Side-chain swaps in a nanobody modelled against an anti-sigma factor

The target was an anti-sigma factor from Pseudomonadota, possibly a single domain of it: MSKNAIALEVSQDEALVLFEWLAELDSNNSGPADGSAEQKVLWKLEGQLERLLVEPLESDYQQLVEEARRNVLATS

The starting binder was this nanobody, numbered sequentially along the chain: QVQLVESGGGLVQAGGSLRLSCAASGFSVSLYAMYWYRQAPGKEREWVAAIRAVRDTKRYADSVKGRFTISRDNAKNTVYLQMNSLKPEDTAVYYCNVDIDLPDSPDNDYWGQGTQVTVSA

In silico complex, binder last:
């Protein structure tokens, strides 16, 4: 069945902050309930970010996340 | 094209074991969350197990915890469901499922045709 997709835009920094936060929710078992629609959606989004971002593969990943957080909080 | 093919079902006595396979093509099983569902006659399809793409996190429905194990073999591009201590209430058609976000796909929710598991008393 064809679906109507919605595209959202986030910056590279916003995507990195979001990815790290979603990964922490899953790691801490503080995300949506097992088998829930919310978990399936968040796991899908997390997988999309994993395939698009290169920073999680970097040795300085945590520094890159901290810089991204600062950039997201800065005024443009 | 994305395709999922389940196999390994059959007739087994209560207390027995089966291993289901979901052979995938058109994508890598290591890159996407993969799911097992089942549907008994006259009942709604229910979630059974899931394995996450980014980390090897596994989740199970309460009714199968401790008895079923989901896994994947990236070399064979296949996801498994190891089912132990089977009960008659496990009788169902078992389906493999993936939610894929391919750019050119008109759908992002793919299902196999299913494999029948029948557990006799």
């Amino acid at each position: 069945m064809s679906k109507n997709a919605i595209a959202l835009e986030v910056s590279q920094d916003e995507a990195l902050v979001l990815f790290e936060w979603l990964a922490e929710l899953d790691s801490n078992n503080s995300g949506p309930a097992d088998g829930s629609a919310e978990q399936k959606v968040l796991w899908k989004l997390e997988g999309q970010l994993e395939r698009l971002l290169v920073e999680p593969l970097e040795s300085d990943y945590q520094q890159l996340v901290e810089e991204a957080r600062r950039n997201v909080l800065a005024t443009s | 094209q994305v395709q999922l093919v389940e196999s390994g079902g059959g007739l087994v006595q209560a207390g027995g074991s089966l291993r289901l396979s979901c052979a995938a093509s058109g994508f890598s099983v290591s890159l996407y969350a993969m799911y097992w569902y089942r549907q008994a006659p006259g009942k709604e399809r229910e979630w059974v197990a899931a394995i996450r793409a980014v980390r090897d996190t596994k989740r199970y429905a309460d009714s199968v915890k401790g008895r079923f194990t989901i896994s994947r073999d990236n070399a064979k591009n296949t996801v498994y469901l190891q089912m132990n201590s089977l009960k008659p209430e496990d009788t169902a058609v078992y389906y493999c499922n993936v939610d894929i976000d391919l750019p050119d796909s008109p759908d992002n929710d793919y299902w196999g045709q299913g494999t029948q598991v029948t557990v006799s008393a």

All structures and changes in binding described here were predicted by a computational model, and none was observed experimentally.

The first trial made the swaps R59->N/D99->N, and computed binding went down. In the binder's CDR2, R59 had formed salt bridges with the target's D26 and D34 and lain against its W43. In CDR3, D99 had paired with the target's K44 and rested on its K40. Neutral asparagines cannot form salt bridges, which may explain the decline, but the variant could not be placed reliably and neither swap could be blamed alone. The starting design was kept.

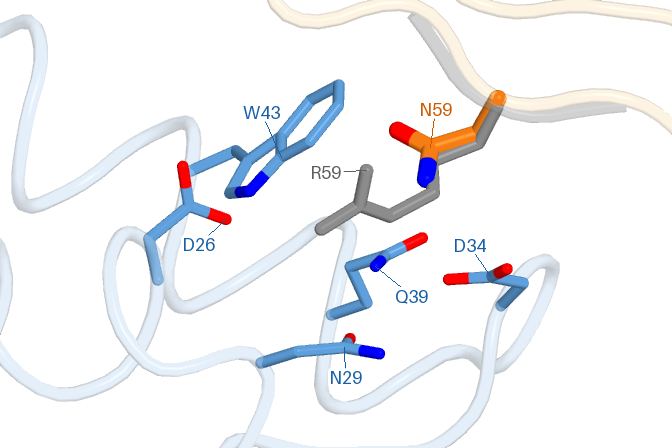
R59->N near target D26, D34 and W43, with the variant laid onto the earlier design's pose, the old side chain gray, the new one orange and target residues blue. Throughout, dashed lines are the polar contacts of just the one model drawn; only those that persist from model to model count as bonds in the text.

Next came L31->Y/N97->R, which also underperformed the start in silico. L31, in CDR1, had leaned on the target's R51 and hydrogen-bonded to it through the backbone, while N97, in CDR3, had hydrogen-bonded to the target's K40. An arginine facing that lysine could be repelled, and tyrosine needs more room than leucine. Both ideas remained guesses, since this variant's position on the target was uncertain too.

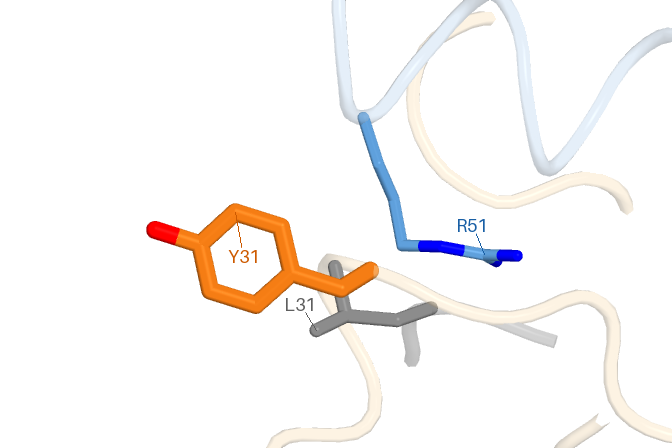
L31->Y beside target R51.

With Y35->F/V54->I, the modelled interaction was essentially unchanged. Binder residue 35, in CDR1, still rested on the target's K40 without its hydroxyl, and residue 54, in CDR2, still met the target's E50 with an extra carbon. These conservative swaps seemed to preserve the existing packing, and neither was kept.

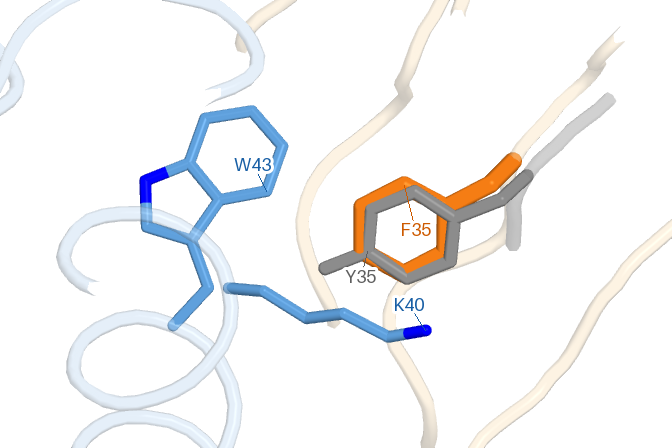
Y35->F with target K40 and W43.

R55->T in CDR2 likewise left computed binding about where it was. The arginine had only grazed the target's A23 and S27, and threonine made no lasting contact. In this design there was apparently little at that position to lose, and the start remained the best design so far.

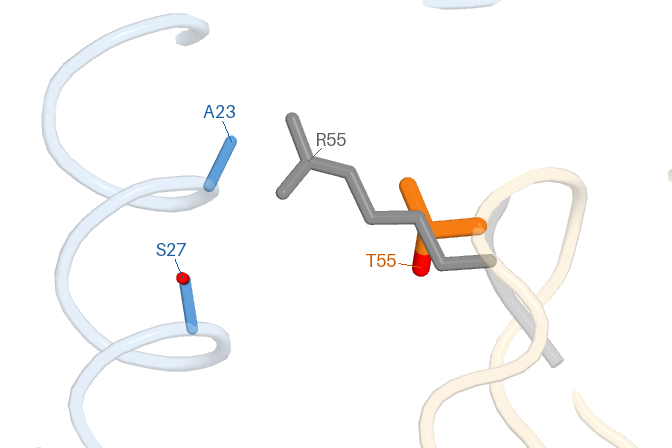
R55->T near target A23 and S27.

The variant with T57->L was predicted to bind better and became the best design so far. This CDR2 threonine had scarcely reached the target's D26 and W43, whereas the longer leucine settled against D26. Its neighbours gained as well: binder R52 hydrogen-bonded to the backbone of target A23, and binder V54 packed against target F19. The benefit may therefore have come from seating the whole loop more closely on the target's helical surface.

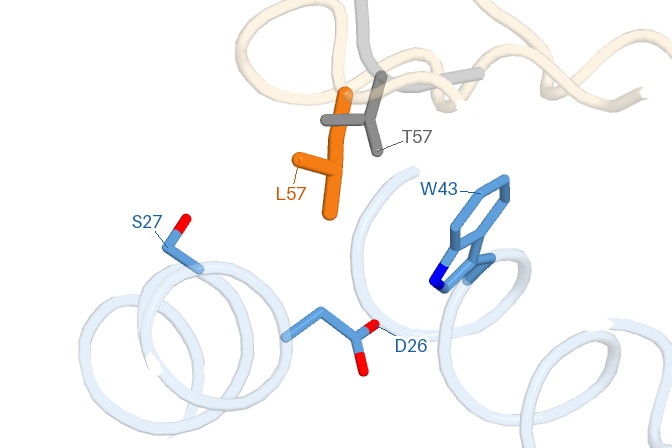
T57->L with target D26, S27 and W43.

On that background, D99->Y made no appreciable difference in silico. The CDR3 aspartate's salt bridge to the target's K44 gave way to a tyrosine lying across target K40, V41 and K44. Lysines have long hydrocarbon stems that an aromatic ring can rest on, so the added packing may have offset the lost charge pair. The aspartate stayed.

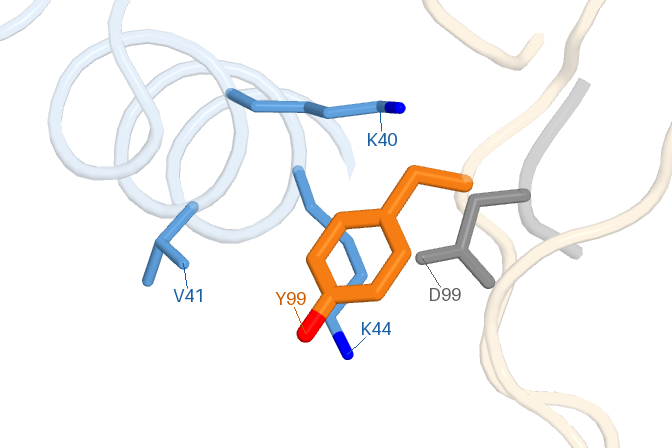
D99->Y with target K40, V41 and K44.

Computed binding fell sharply with the CDR1 pair L31->D/A33->V. Aspartate kept the backbone hydrogen bond to the target's R51 but lost the leucine's packing, and formed no salt bridge despite the opposite charge. Valine still touched the target's W43, as binder Y35 now did too. In the binder's CDR2, R52 lost its bond to the target's A23 backbone, V54 left target E46, and R55, which by now paired with target E20 in the best design so far, let go of it. Either swap could have shifted the binder enough to loosen that loop.

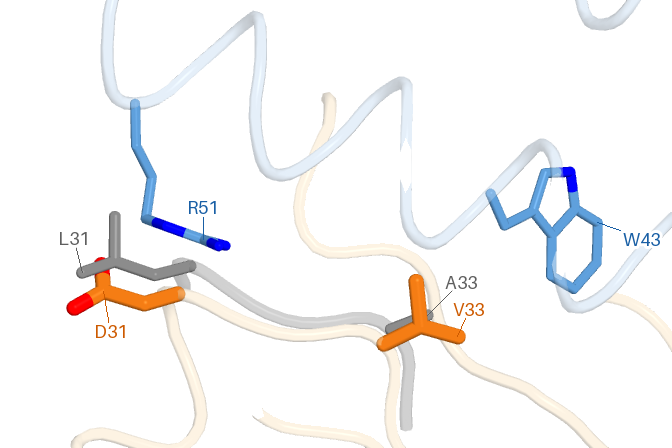
L31->D/A33->V with target R51 and W43.

R59->S, tried alone, weakened the modelled interaction. The arginine had hydrogen-bonded to the backbone of the target's D26, covered its W43 and formed a salt bridge with its D34. Serine still touched D34 and found a hydrogen bond to target Q39, evidently a poor exchange. Together with the earlier asparagine variant, this suggested that the position benefits from a long, positive side chain.

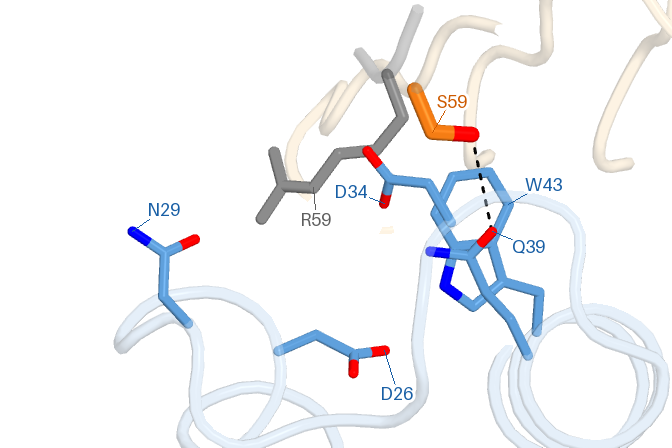
R59->S among target D26, D34, Q39 and W43.

The R55->L variant was predicted to bind worse. In the design carrying L57, R55 formed salt bridges with the target's E20 and E24 and rested on its A23, whereas leucine merely brushed target E50. Binder R52 gained a salt bridge to E50 but lost its bond to the A23 backbone, and binder V54 came away from target F19 and E46. Replacing R55 had been harmless in the starting design, so its value seemed to depend on the loop sitting close enough to reach the glutamates.

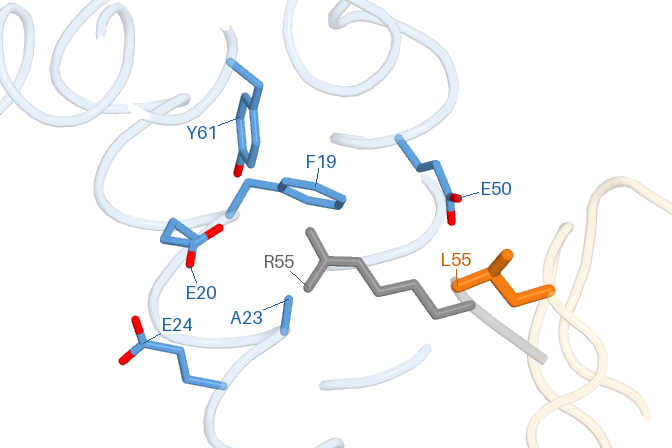
R55->L with target E20, A23, E24 and E50.

Computed binding went up with I51->A, which was carried forward alongside L57. Isoleucine and alanine at this CDR2 position both made only marginal contact with the target's W43, so direct contacts did not explain the gain. A smaller side chain may have let the loop settle differently.

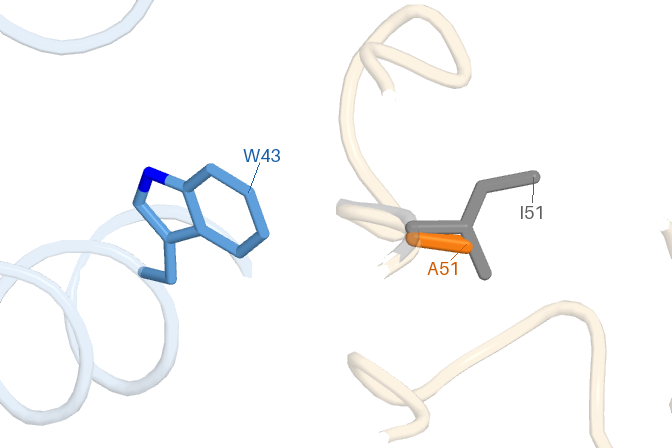
I51->A near target W43.

The reversion L57->T then underperformed the new best design so far in silico. Threonine gave up the packing on the target's D26 and only skimmed its W43. Binder R55 also lost a hydrogen bond it had by then acquired to target Y61. Leucine was thus favored with either isoleucine or alanine at binder position 51, and it was retained.

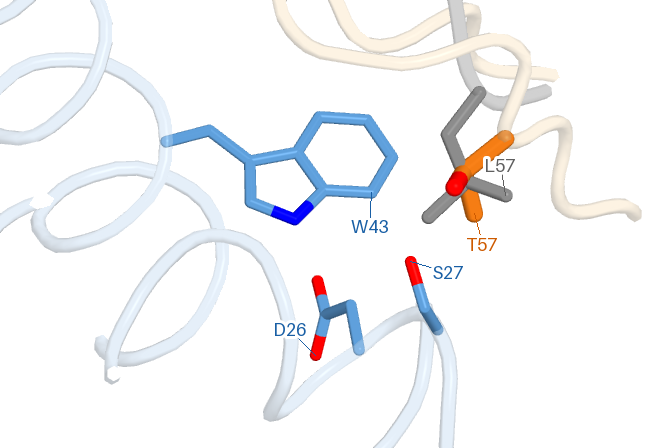
L57->T with target D26, S27 and W43.

Under L57->T/D101->F, the modelled interaction became much weaker. Threonine again lost contact with the target's D26, and although binder R52 now packed there, binder R55 parted from target E24 and Y61. In CDR3, D101 had packed against and hydrogen-bonded to the target's Q48 and formed a salt bridge with its R51. Phenylalanine abandoned these for target A5. Since the drop exceeded that of L57->T alone, losing the aspartate's polar pairing probably carried a cost of its own.

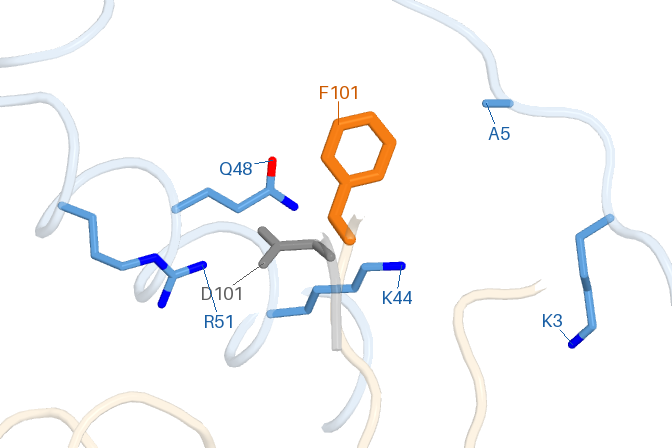
D101->F with target A5, Q48 and R51.

D109->L, in CDR3, had no clear effect on predicted binding and was not adopted. The aspartate's salt bridge with the target's K40 disappeared, and leucine hardly touched the lysine. That charge pair seemed dispensable, perhaps because binder N97 offered K40 another polar partner.

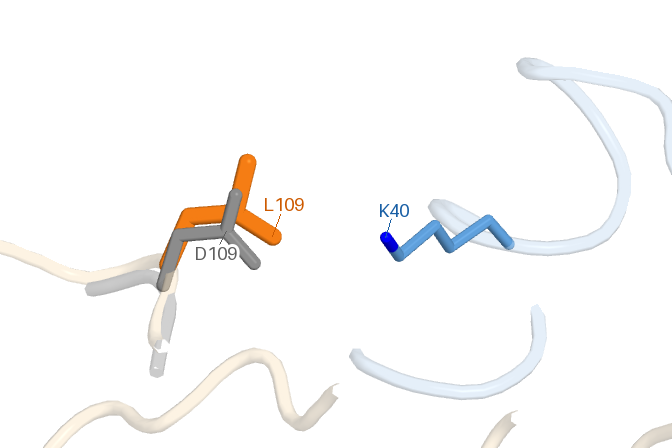
D109->L beside target K40.

The CDR2 swaps A51->V/V54->I sent computed binding steeply down. Valine, like alanine, scarcely met the target's W43. Isoleucine kept the contacts with target F19, E46 and E50 and added A23, but binder R55 lost its hold on A23 and on target Y61. V54->I had been tolerated in an earlier pairing, which cast some suspicion on the added bulk at position 51. The loop's contacts had changed since then, however, so crowding by the isoleucine was also possible.

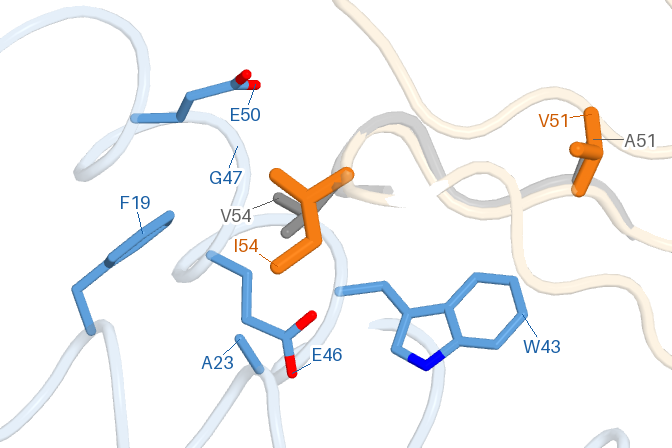
V54->I/A51->V with target F19, A23, W43, E46 and E50.

A51->K/L57->V was also predicted to bind far worse. Lysine added nothing to the slight contact with the target's W43, and valine packed on W43 in place of D26. Binder Y35 gained contact with W43 and binder R52 paired with target E50, but R52 lost its packing and backbone bond at target A23, and binder V54 left target F19. This undid much of what had arrived with L57, although the shorter valine and the bulky, charged lysine could each have contributed.

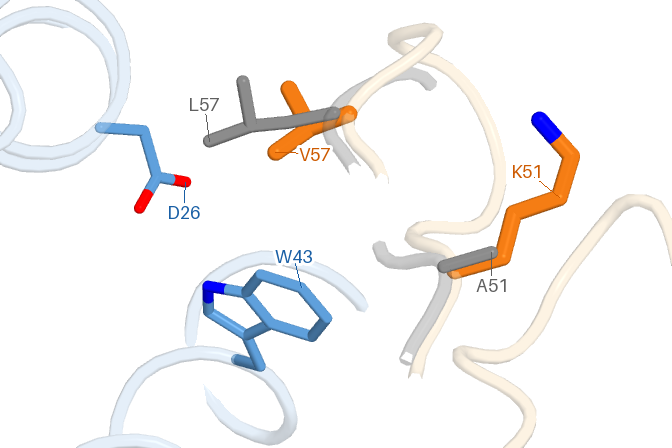
L57->V/A51->K with target D26 and W43.

R55->K made the modelled interaction far weaker. The positive charge was preserved, yet lysine held no stable contact where arginine had paired with the target's E20 and E24, lain on its A23 and hydrogen-bonded to its Y61. The binder's R52 and R59 also lost their bonds to the target backbone at A23 and D26, respectively. Arginine's flat guanidinium group can donate hydrogen bonds in several directions across a broad edge, and that geometry appeared to matter beyond charge alone.

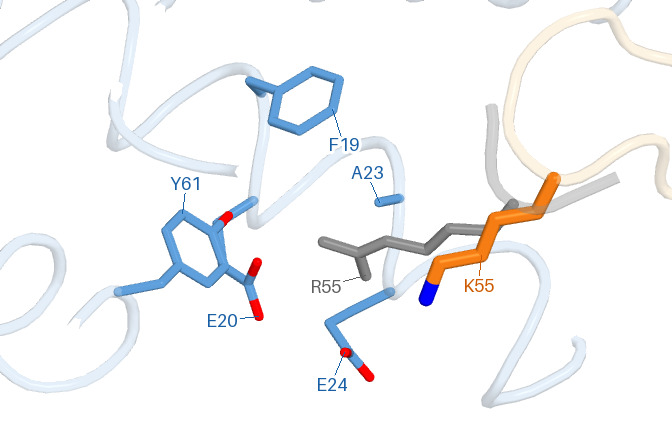
R55->K with target E20, A23, E24 and Y61.

Computed binding held roughly steady with N108->T. This CDR3 asparagine had rested against K3, near the target's N-terminus, while threonine only brushed target K44. The K3 contact seemed to contribute little, and the best design so far stayed as it was.

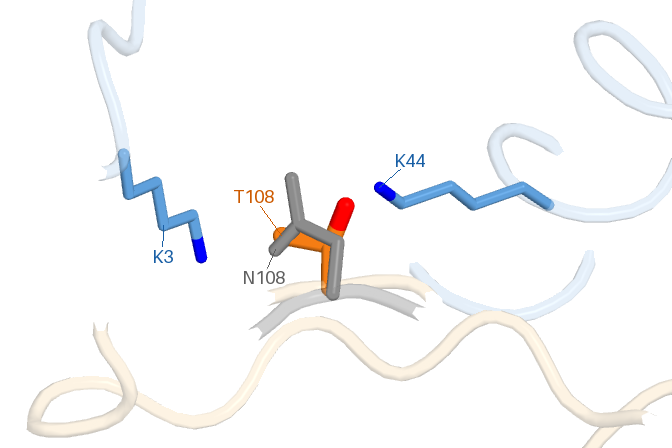
N108->T with target K3 and K44.

R52->H underperformed in silico. From CDR2, the arginine had linked the target's D26 and E46 through salt bridges, packed on its A23 and W43, and bonded to the A23 backbone. Histidine kept the W43 contact and packed against and hydrogen-bonded to E46, but being shorter and mostly neutral, it seemed unable to span the site. Binder V54 also slipped off target F19 and E46, and binder R55 lost target E20.

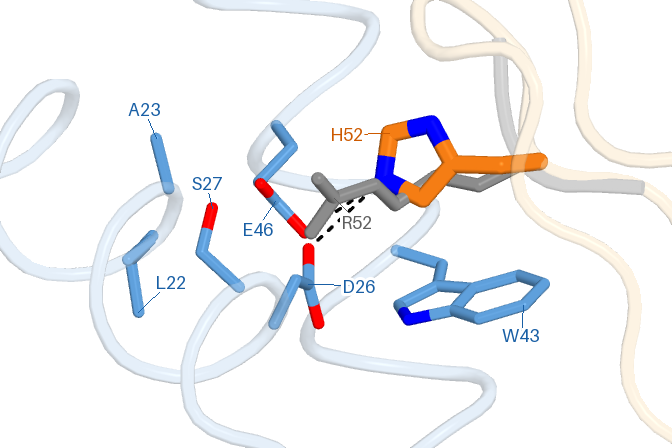
R52->H with target A23, D26, W43 and E46.

The CDR3 pair D107->Y/D109->N strengthened the modelled interaction and was kept. D107 had barely reached the target's M1, and tyrosine made similarly slight contact with its K3. Asparagine gave up the salt bridge to target K40, while binder D99 switched its own salt bridge from target K44 to K40. That rearrangement, or the removal of negative charge near a largely acidic target, may have helped. The contacts offered no clear explanation, and neither swap was tested alone.

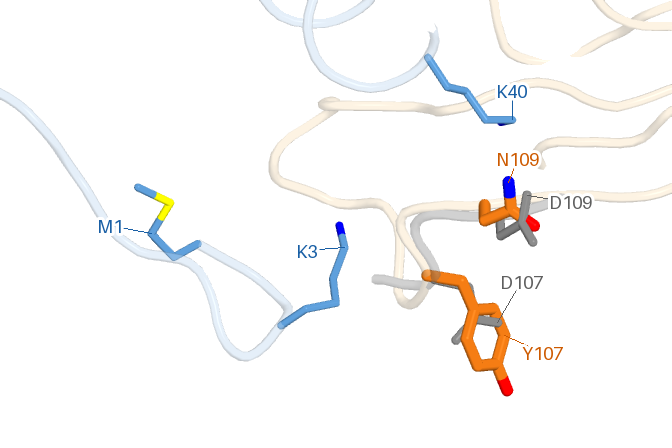
D107->Y/D109->N with target M1, K3 and K40.

The best design overall carried I51->A/T57->L/D107->Y/D109->N. It was predicted to bind far better than the start, with moderate confidence in the modelled interface.

Its sequence was: QVQLVESGGGLVQAGGSLRLSCAASGFSVSLYAMYWYRQAPGKEREWVAAARAVRDLKRYADSVKGRFTISRDNAKNTVYLQMNSLKPEDTAVYYCNVDIDLPDSPYNNYWGQGTQVTVSA

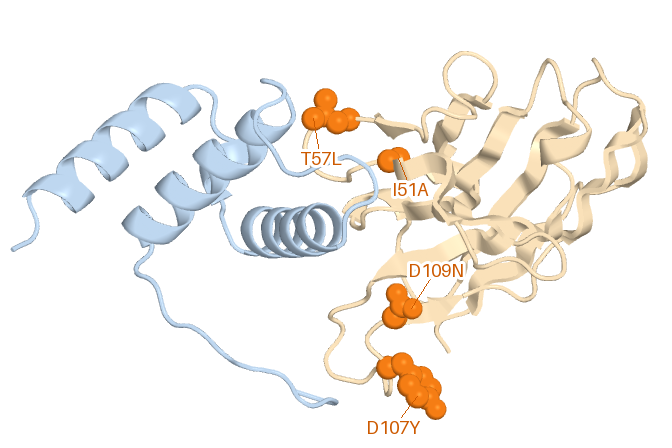
The whole final complex, with the target pale blue, the binder pale orange and the side chains that differ from the start as orange spheres.

Taken together, the predictions favored a CDR2 that presents arginines to the target's acidic surface: R52 to D26 and E46, R55 to E20, E24 and Y61, and R59 to D34 and the D26 backbone. Once the loop was seated, every replacement tried at these positions lowered computed binding, even lysine at 55. Around them, the model preferred leucine at binder position 57, against target D26, and a small alanine at 51, with V54 resting on target F19, E46 and E50. The binder's A33 and A50 lay against target W43 and its framework W47 against target D34 and G35, though their individual contributions were not isolated.

On the target's basic side, the predictions favored keeping binder D101 opposite Q48 and R51, and the best design also retained L31 and Y32 against R51 and N97 bonded to K40. There was more freedom elsewhere around K40 and K44, where binder position 99 accepted aspartate or tyrosine and position 109 did not need a charge. The changes to avoid, as modelled, were replacing the engaged arginines, shortening L57, and combinations that added bulk at 51 or altered L31 along with another interface residue. New local contacts generally did not compensate when CDR2 lost its hold around the target's A23.